Scientist: The target is UPF0235 protein DCP08_01255 from Chloroflexota: MSEEATGLAIQEKDGSLTFPVRVVPRAKKNEIVGVEGGALRVRITAPPIRGKANEALVEFLAQALGVRKRQVEIVRGQRVRNKTIRVRGLSEKEARKRFGNFTTS

The starting nanobody, numbered sequentially along its chain, is: EVQLVESGGGLVKPGGSLRLSCAASGFTSSIYREFWFRQAPGKEREFVSAINRAGETTYADSVKGRFTISRDNAKNSLYLQMNSLRAEDTAVYYCVTFPLSGGRISQYWGQGTLVTVSS

Folding the sequences together gives this model.
């Protein structure tokens, strides 16, 4: 398979997944725009105030992955655009299926 | 621009059924993932059901066995069959789609359709 199919740096540990994300706040719509340097590039409509962008990011990723909001958390980078996301209760195999083109093509 | 129009909401008695539809237009590539969400008055939006490109489905625990999500690719339509409805299913139901275009996955929401389950 293409090496680009493994571009997102997903790691599985202790029944959870982590992967890096780079966030752009104040976007026109929520979207995943690609992978760069192993990180998922995500645009979020919410402004970067009082953690609103963080809350919107968590909700958006939960929706994109088809998991509950409480299964998704930011474990590093709460105050910066480059974040590490943890997702509990989802295998790496399932996550790659659910992200599709960012992990297989 | 992607546009989503929900329909099929209404007033129904407990134990009844409704079928919601979501017609999608304005996109040029396949739908990556599609969802139904709902929001009851005064509550946060919550996940109801999802279907991916491969036809794999998932459901919130509260609706498993009662709701069925399906998709008609020829009509670009998403459906939610809701059976054995309960008062707690009362909410505005939204379809949400993540079309894949140009290597992007963008989120679009419909305007919602109201489902009221009441005696």
């Amino acid at each position: 398979m293409s090496e680009e199919a493994t571009g997102l740096a997903i790691q599985e540990k202790d029944g959870s997944l982590t992967f890096p994300v780079r966030v752009v706040p104040r976007a026109k719509k929520n979207e995943i725009v690609g992978v760069e340097g192993g990180a998922l590039r995500v645009r979020i409509t919410a402004p970067p105030i009082r953690g609103k962008a963080n809350e919107a990011l968590v909700e958006f990723l939960a929706q994109a992955l088809g998991v509950r909001k409480r299964q998704v958390e930011i474990v590093r980078g709460q105050r910066v655009r480059n974040k590490t996301i943890r997702v509990r209760g989802l295998s790496e195999k399932e996550a790659r299926k659910r992200f599709g083109n960012f992990t297989t093509s | 621009e992607v546009q989503l129009v929900e329909s099929g909401g209404g007033l129904v008695k407990p134990g009844g059924s409704l079928r919601l539809s979501c017609a999608a237009s304005g996109f040029t590539s396949s739908i990556y993932r599609e969802f139904w969400f709902r929001q009851a008055p005064g509550k946060e939006r919550e996940f109801v059901s999802a279907i991916n490109r491969a036809g794999e489905t998932t459901y919130a625990d509260s609706v498993k066995g009662r709701f069925t999500i399906s998709r008609d690719n020829a009509k670009n339509s998403l459906y939610l069959q809701m059976n054995s409805l309960r008062a707690e299913d009362t909410a505005v139901y939204y379809c949400v789609t993540f079309p894949l275009s140009g290597g992007r996955i963008s989120q679009y929401w419909g305007q919602g359709t109201l489902v009221t389950v009441s005696s």

Colleague: Every structure and binding outcome here is predicted rather than measured.

Scientist: The binder's Tyr108, in CDR3, rests against target Lys29. Does Y108D gain or lose affinity compared with the starting design, our reference?

Colleague: Neither; predicted affinity is about the same, so the reference stays. Asp108 forms a salt bridge with that lysine, but binder Ser106 loses its hydrogen bond to target Glu31. The changes may cancel out.

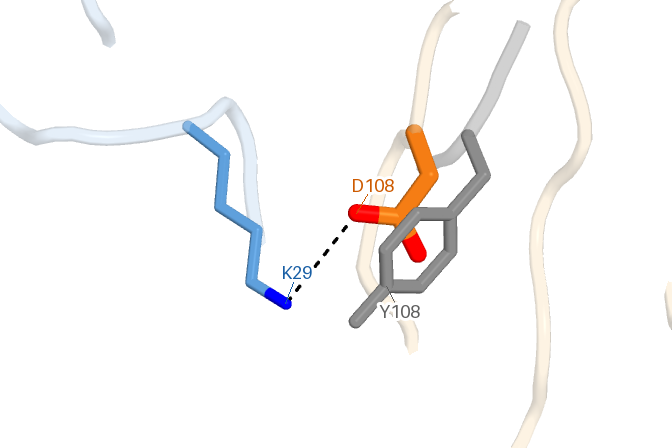
Y108D beside target Lys29, with the old side chain gray, the new one orange and the target blue. Only one of the repeated predictions is pictured each time, with dashes for its possible hydrogen bonds; the discussion ignores those that don't recur across predictions.

Scientist: Binder Tyr32, in CDR1, hydrogen-bonds to the target backbone at Arg98, Phe99 and Gly100, and lies against Phe99. Is Y32W affinity-enhancing, affinity-reducing or affinity-neutral?

Colleague: Affinity-neutral in the prediction, and not kept. Tryptophan only grazes target Arg98 and Asn101, which suggests that the tyrosine's hydrogen bonds are dispensable.

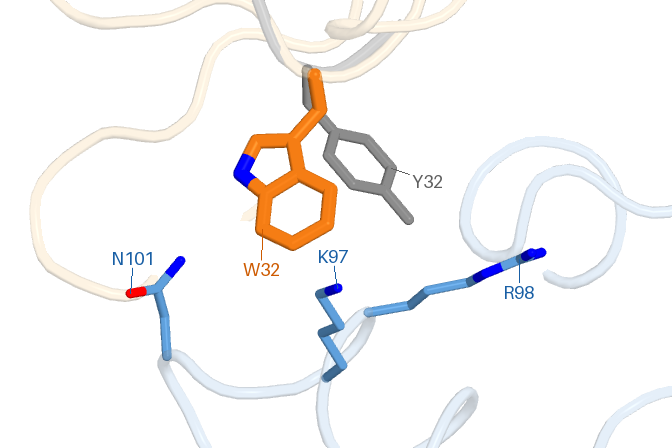
Y32W near target Lys97, Arg98 and Asn101, with the old binder laid onto the new pose.

Scientist: Binder Ser106, in CDR3, touches target Lys29 and hydrogen-bonds to target Glu31. Would S106N make a stronger or weaker binder?

Colleague: Weaker, as modelled, so serine stays. The variant cannot be placed reliably on the target. The longer amide may fit poorly, but there are no contacts to confirm that.

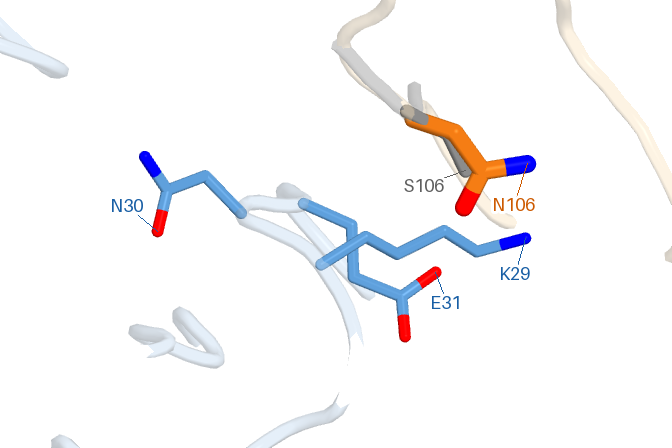
S106N with target Lys29, Asn30 and Glu31.

Scientist: Binder Gln107, in CDR3, pairs backbones with target Asn30. It also hydrogen-bonds to the target's Asn30 and Gln63 and nestles against its Asn30 and Phe60. Would Q107Y hurt binding?

Colleague: Yes, it's predicted to hurt, and it is dropped. No trustworthy pose emerges. Glutamine's amide both donates and accepts hydrogen bonds, in a geometry that a bulky phenol probably cannot copy.

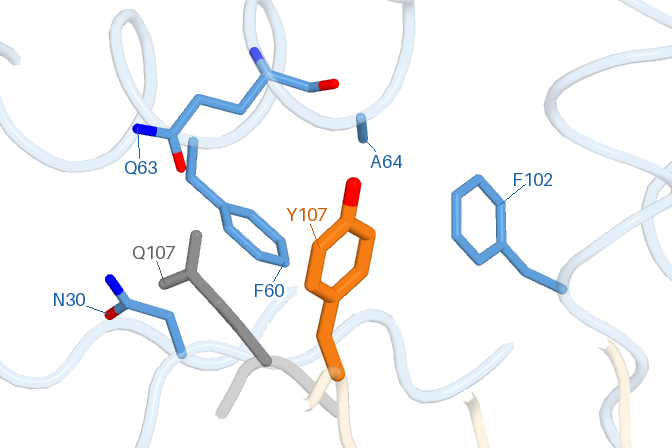
Q107Y among target Asn30, Phe60, Gln63, Ala64 and Phe102.

Scientist: Binder Arg33, in CDR1, leans on target Arg98. Estimate whether R33P improves, impairs or maintains binding.

Colleague: It likely impairs binding, by the prediction, so arginine remains. The binding arrangement becomes uncertain. Proline removes the long side chain and constrains the backbone, and either could matter.

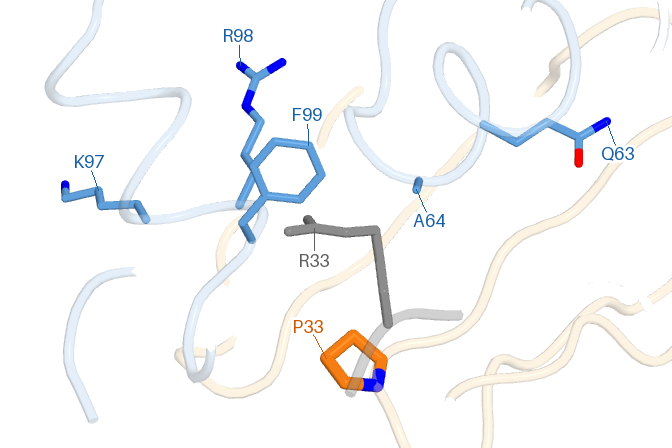
R33P laid onto the earlier design's pose, near target Gln63, Ala64 and Arg98.

Scientist: Binder Phe35, in CDR1, sits against Gln63 on a target helix. Briefly, what is the expected effect of F35S?

Colleague: Essentially none is expected, and the reference stands. Serine makes no lasting target contact, while binder Arg33 gains a hydrogen bond to the backbone of target Gln63, possibly compensating.

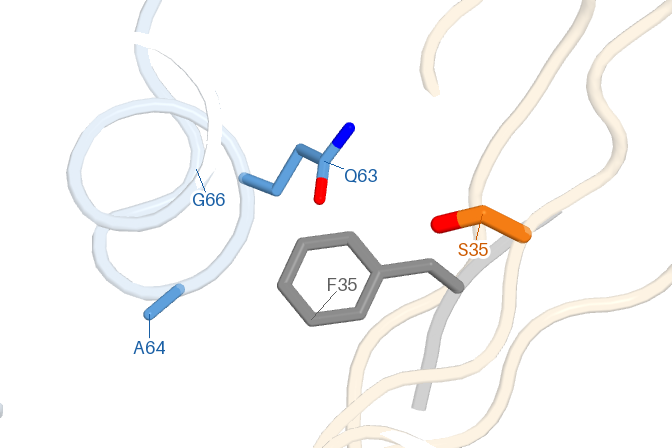
F35S with target Gln63, Ala64 and Gly66.

Scientist: Binder Ile105, in CDR3, shares a backbone hydrogen bond with target Ile32 and touches target Phe102. Does I105L gain or lose affinity?

Colleague: It gains predicted affinity and becomes the reference. Leucine keeps those interactions and adds packing against target Ile32 and Ala64. Branching one carbon farther from the backbone seems to fit this hydrophobic patch between strand and helices better.

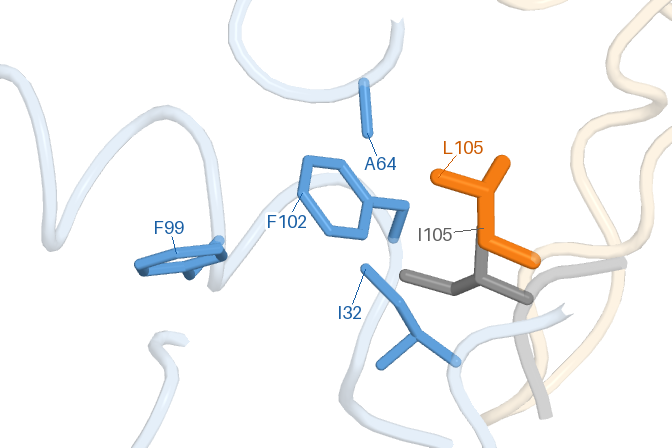
I105L among target Ile32, Ala64, Phe99 and Phe102.

Scientist: In this reference, binder Phe98 in CDR3 contacts target Phe60 and Gln63. How would you categorise F98L?

Colleague: Strongly affinity-enhancing, as computed, so the reference is now I105L+F98L. Leu98 retains only the Gln63 contact, but binder Tyr32 now meets target Asn101. Target Arg68 also gains packing from binder Phe47 and a backbone hydrogen bond from binder Tyr59. The smaller side chain may let the wider binding face settle against the target.

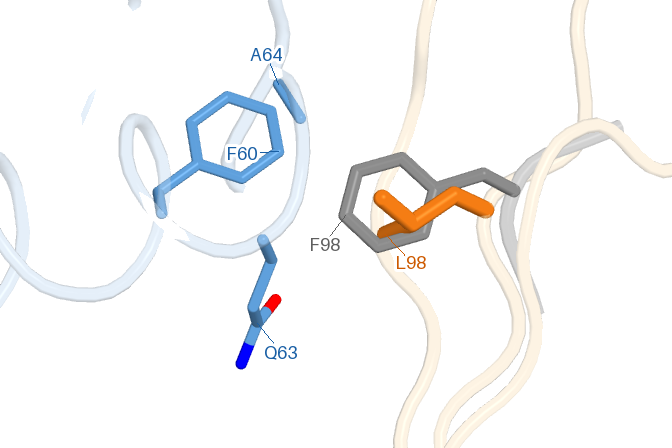
F98L beside target Phe60, Gln63 and Ala64.

Scientist: Binder Ser106 now touches target Lys29 and Glu31, still hydrogen-bonding to the latter. Would you call S106T stronger or weaker?

Colleague: Weaker in the prediction, so it is set aside. Threonine preserves those interactions, though binder Arg33 loses its contact with target Gly66. The local contacts don't explain the drop, but with asparagine also faring worse, room here may be limited.

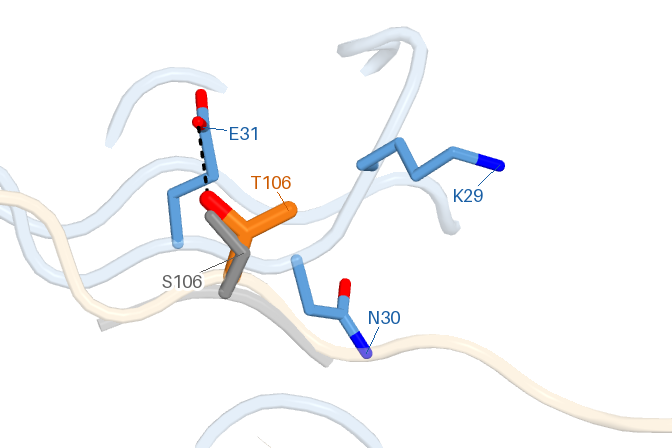
S106T with target Lys29, Asn30 and Glu31.

Scientist: Binder Asn52, in CDR2, has no consistent target contact. Would N52Y hurt how the binder sticks?

Colleague: Yes, it's expected to, and asparagine stays. Tyrosine reaches target Gly66 and the pose shifts. Binder Arg33 leaves Gly66 for target Ala64 and trades its closeness to target Arg98's charge for a hydrogen bond to that residue's backbone. Binder Leu98 picks up target Phe60, while binder Tyr32 loses target Asn101. The added bulk may displace a more favorable arrangement.

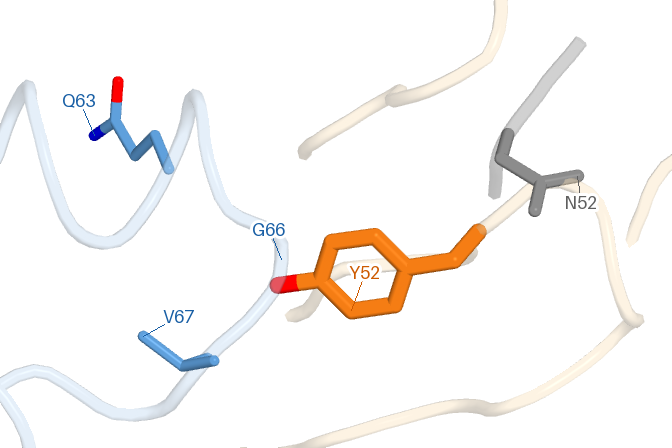
N52Y near target Gln63, Gly66 and Val67.

Scientist: Binder Ala54, also in CDR2, lacks a stable partner on the target. Does A54D improve, impair or maintain binding?

Colleague: It likely maintains binding, as modelled, and isn't adopted. Aspartate finds no partner either, which probably explains the tolerance. Elsewhere, binder Arg104 comes near the similarly charged target Arg43.

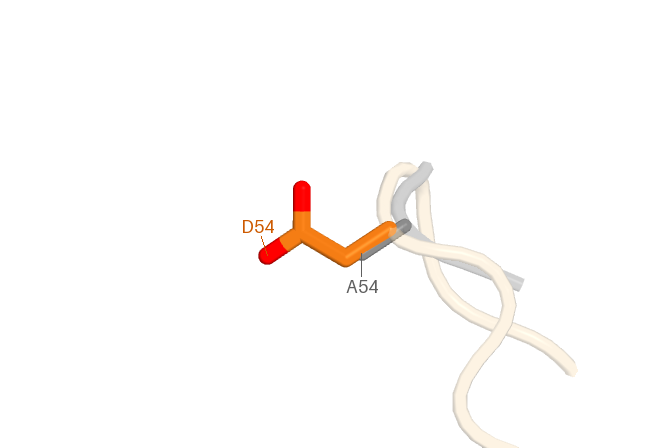
A54D, with no target residue close enough to draw.

Scientist: Binder Glu56, in CDR2, forms a salt bridge with target Lys97 in the starting design but has no persistent contact in the reference. What should I expect from E56S?

Colleague: No real effect on binding is expected, so the reference holds. Serine is also unengaged, and binder Arg104 again approaches target Arg43. The negative charge appears unnecessary in this pose.

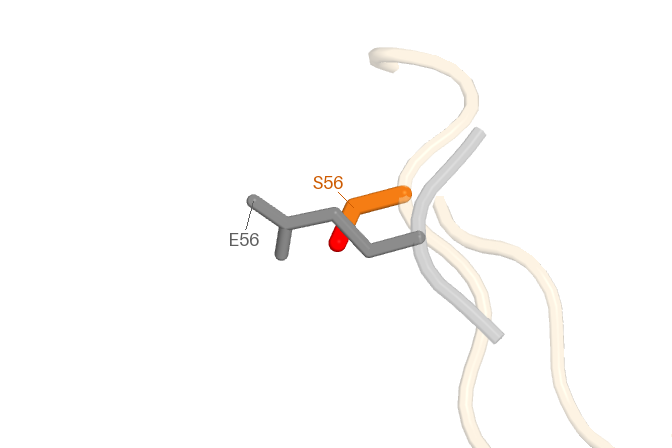
E56S, with no target residue near enough to show.

Scientist: Binder Phe35 still rests on target Gln63. In the F35T trial, is affinity gained or lost?

Colleague: Predicted affinity falls sharply, so phenylalanine stays. Threonine hydrogen-bonds to Gln63, binder Tyr32 bonds to target Arg98's backbone, and binder Leu98 adds target Phe60 and Ala64. However, binder Phe47 separates from target Arg68. Since serine is tolerated in the starting design, the ring may matter mainly in the newer arrangement, or threonine's branched shape may be the problem.

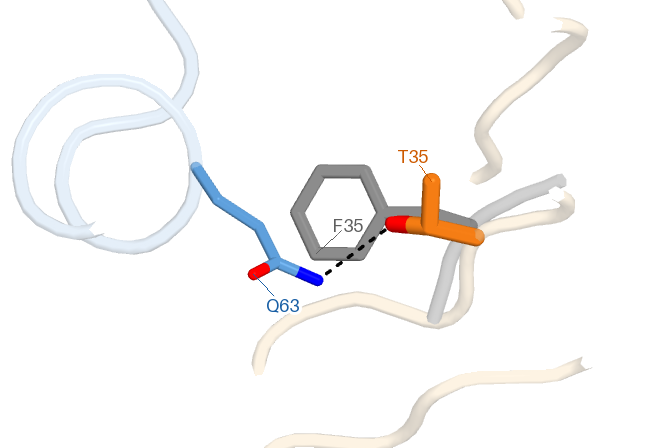
F35T beside target Gln63.

Scientist: Binder Leu105 pairs backbones with target Ile32 and fits against the target's Ile32, Ala64 and Phe102. Which category does L105S fall into?

Colleague: Strongly affinity-reducing in the prediction, and it is rejected. There is no dependable pose to inspect, but a small polar serine would presumably leave the hydrophobic patch unfilled.

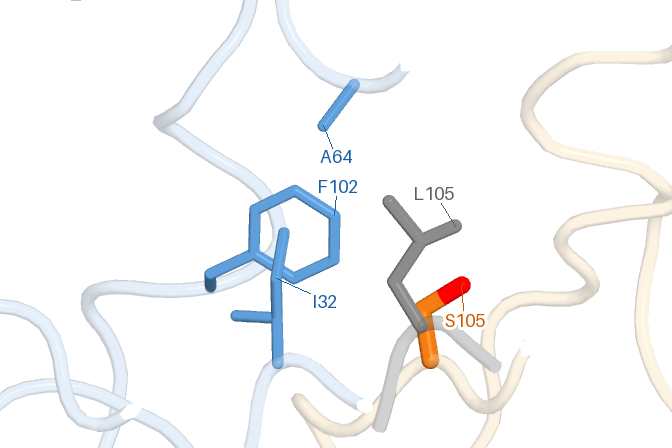
L105S with target Ile32, Ala64 and Phe102.

Scientist: If L105Y replaces that same leucine on the patch, is the binder stronger or weaker?

Colleague: Much weaker, as computed, so leucine remains. Tyrosine keeps the backbone bond and the packing with target Ile32 and Phe102, but exchanges target Ala64 for Asn101. Binder Phe47 and Tyr59 release target Arg68, and binder Leu100 loses target Phe102. Binder Leu98 gains target Phe60 and Ala64, and binder Arg104 nears target Arg43. The ring seems too large to fit without disturbing the rest of the interface.

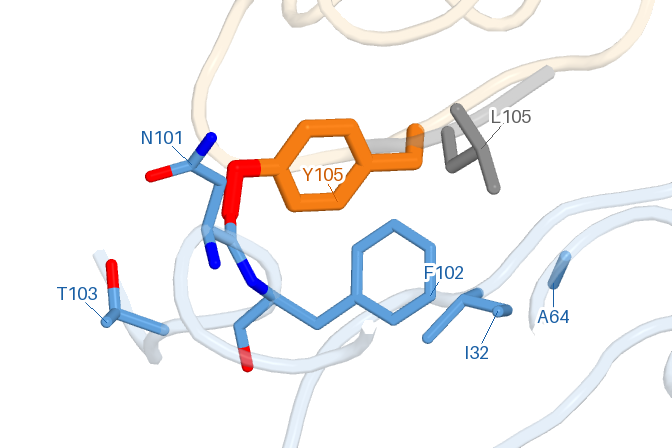
L105Y among target Ile32, Ala64, Asn101 and Phe102.

Scientist: Binder Gln107 still hydrogen-bonds to target Asn30 and Gln63 and lies against target Phe60. Would Q107I hurt binding?

Colleague: Yes, it's predicted to hurt badly, and glutamine is retained. The variant has no convincing placement. Isoleucine's side chain cannot hydrogen-bond, and together with the tyrosine trial, this suggests the site needs glutamine's amide and reach.

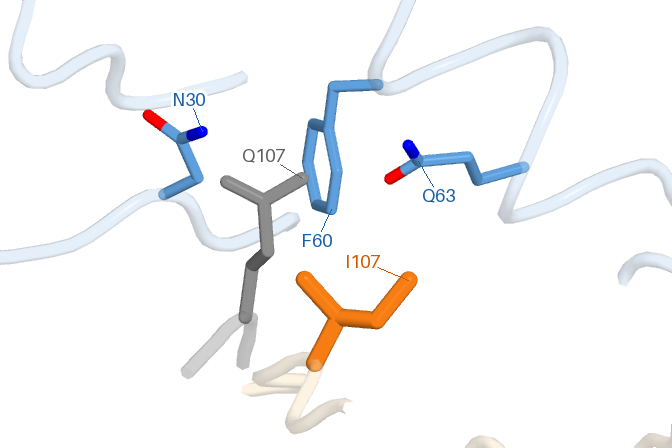
Q107I with target Asn30, Phe60 and Gln63.

Scientist: Binder Arg33 touches target Gly66 and sits near the positive charge of target Arg98. What is your estimate for R33H?

Colleague: It likely impairs binding greatly, by the prediction, and isn't kept. Histidine contacts target Ala64 and hydrogen-bonds to its backbone. The like-charge pairing disappears, but so does the Gly66 contact. With proline also unfavorable, arginine's length and flexibility may outweigh any repulsion.

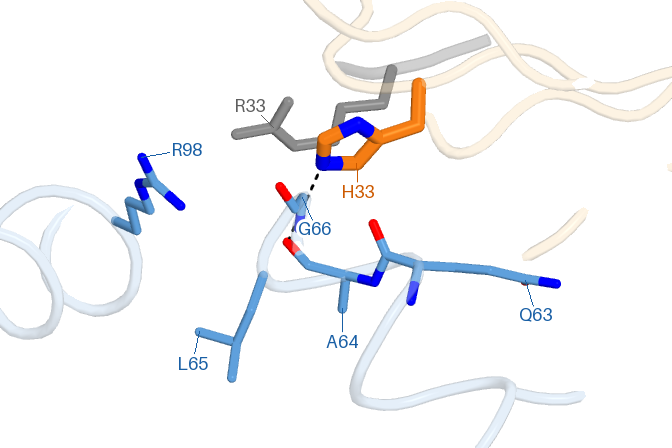
R33H near target Ala64, Gly66 and Arg98.

Scientist: Which design is best overall?

Colleague: I105L+F98L is predicted to bind far better than the start, with moderate confidence in its modelled interface: EVQLVESGGGLVKPGGSLRLSCAASGFTSSIYREFWFRQAPGKEREFVSAINRAGETTYADSVKGRFTISRDNAKNSLYLQMNSLRAEDTAVYYCVTLPLSGGRLSQYWGQGTLVTVSS

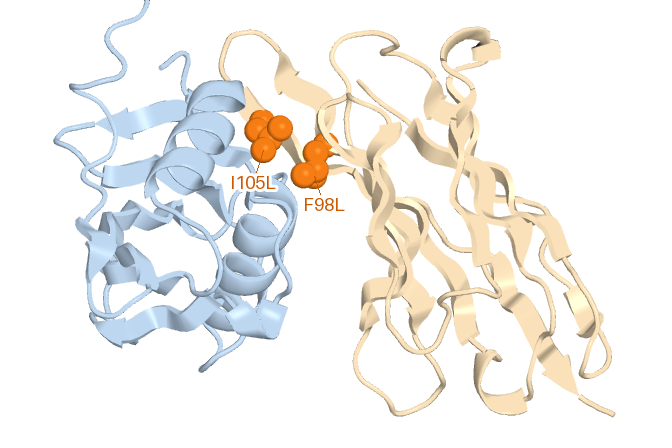
The whole final complex, with the target pale blue, the binder pale orange and the side chains that differ from the start as orange spheres.

Scientist: What does this target want from a binder?

Colleague: The predictions favor a CDR3 that runs along target residues 29 to 33, pairing backbones with Asn30 and Ile32. On the binder, that means leucine at 105 to fill the hydrophobic patch, a small serine at 106 facing target Glu31, and glutamine at 107 linking target Asn30 and Gln63. Binder Arg104 and Arg45 form salt bridges with target Glu31 and Glu59, respectively, though no trial tests them.

Against the target helix carrying Gln63, the predictions favor leucine over phenylalanine at binder position 98 and, in that setting, keeping binder Phe35 and the long Arg33. Binder positions 32, 54, 56 and 108 tolerate the substitutions tried, without benefit.

On the binder, they disfavor a small polar or large aromatic residue at 105, enlarging Ser106, removing Gln107's amide, shortening Arg33 and placing tyrosine at 52. A new hydrogen bond or salt bridge alone is a poor guide to predicted affinity, which seems to depend more on how the whole binding face fits.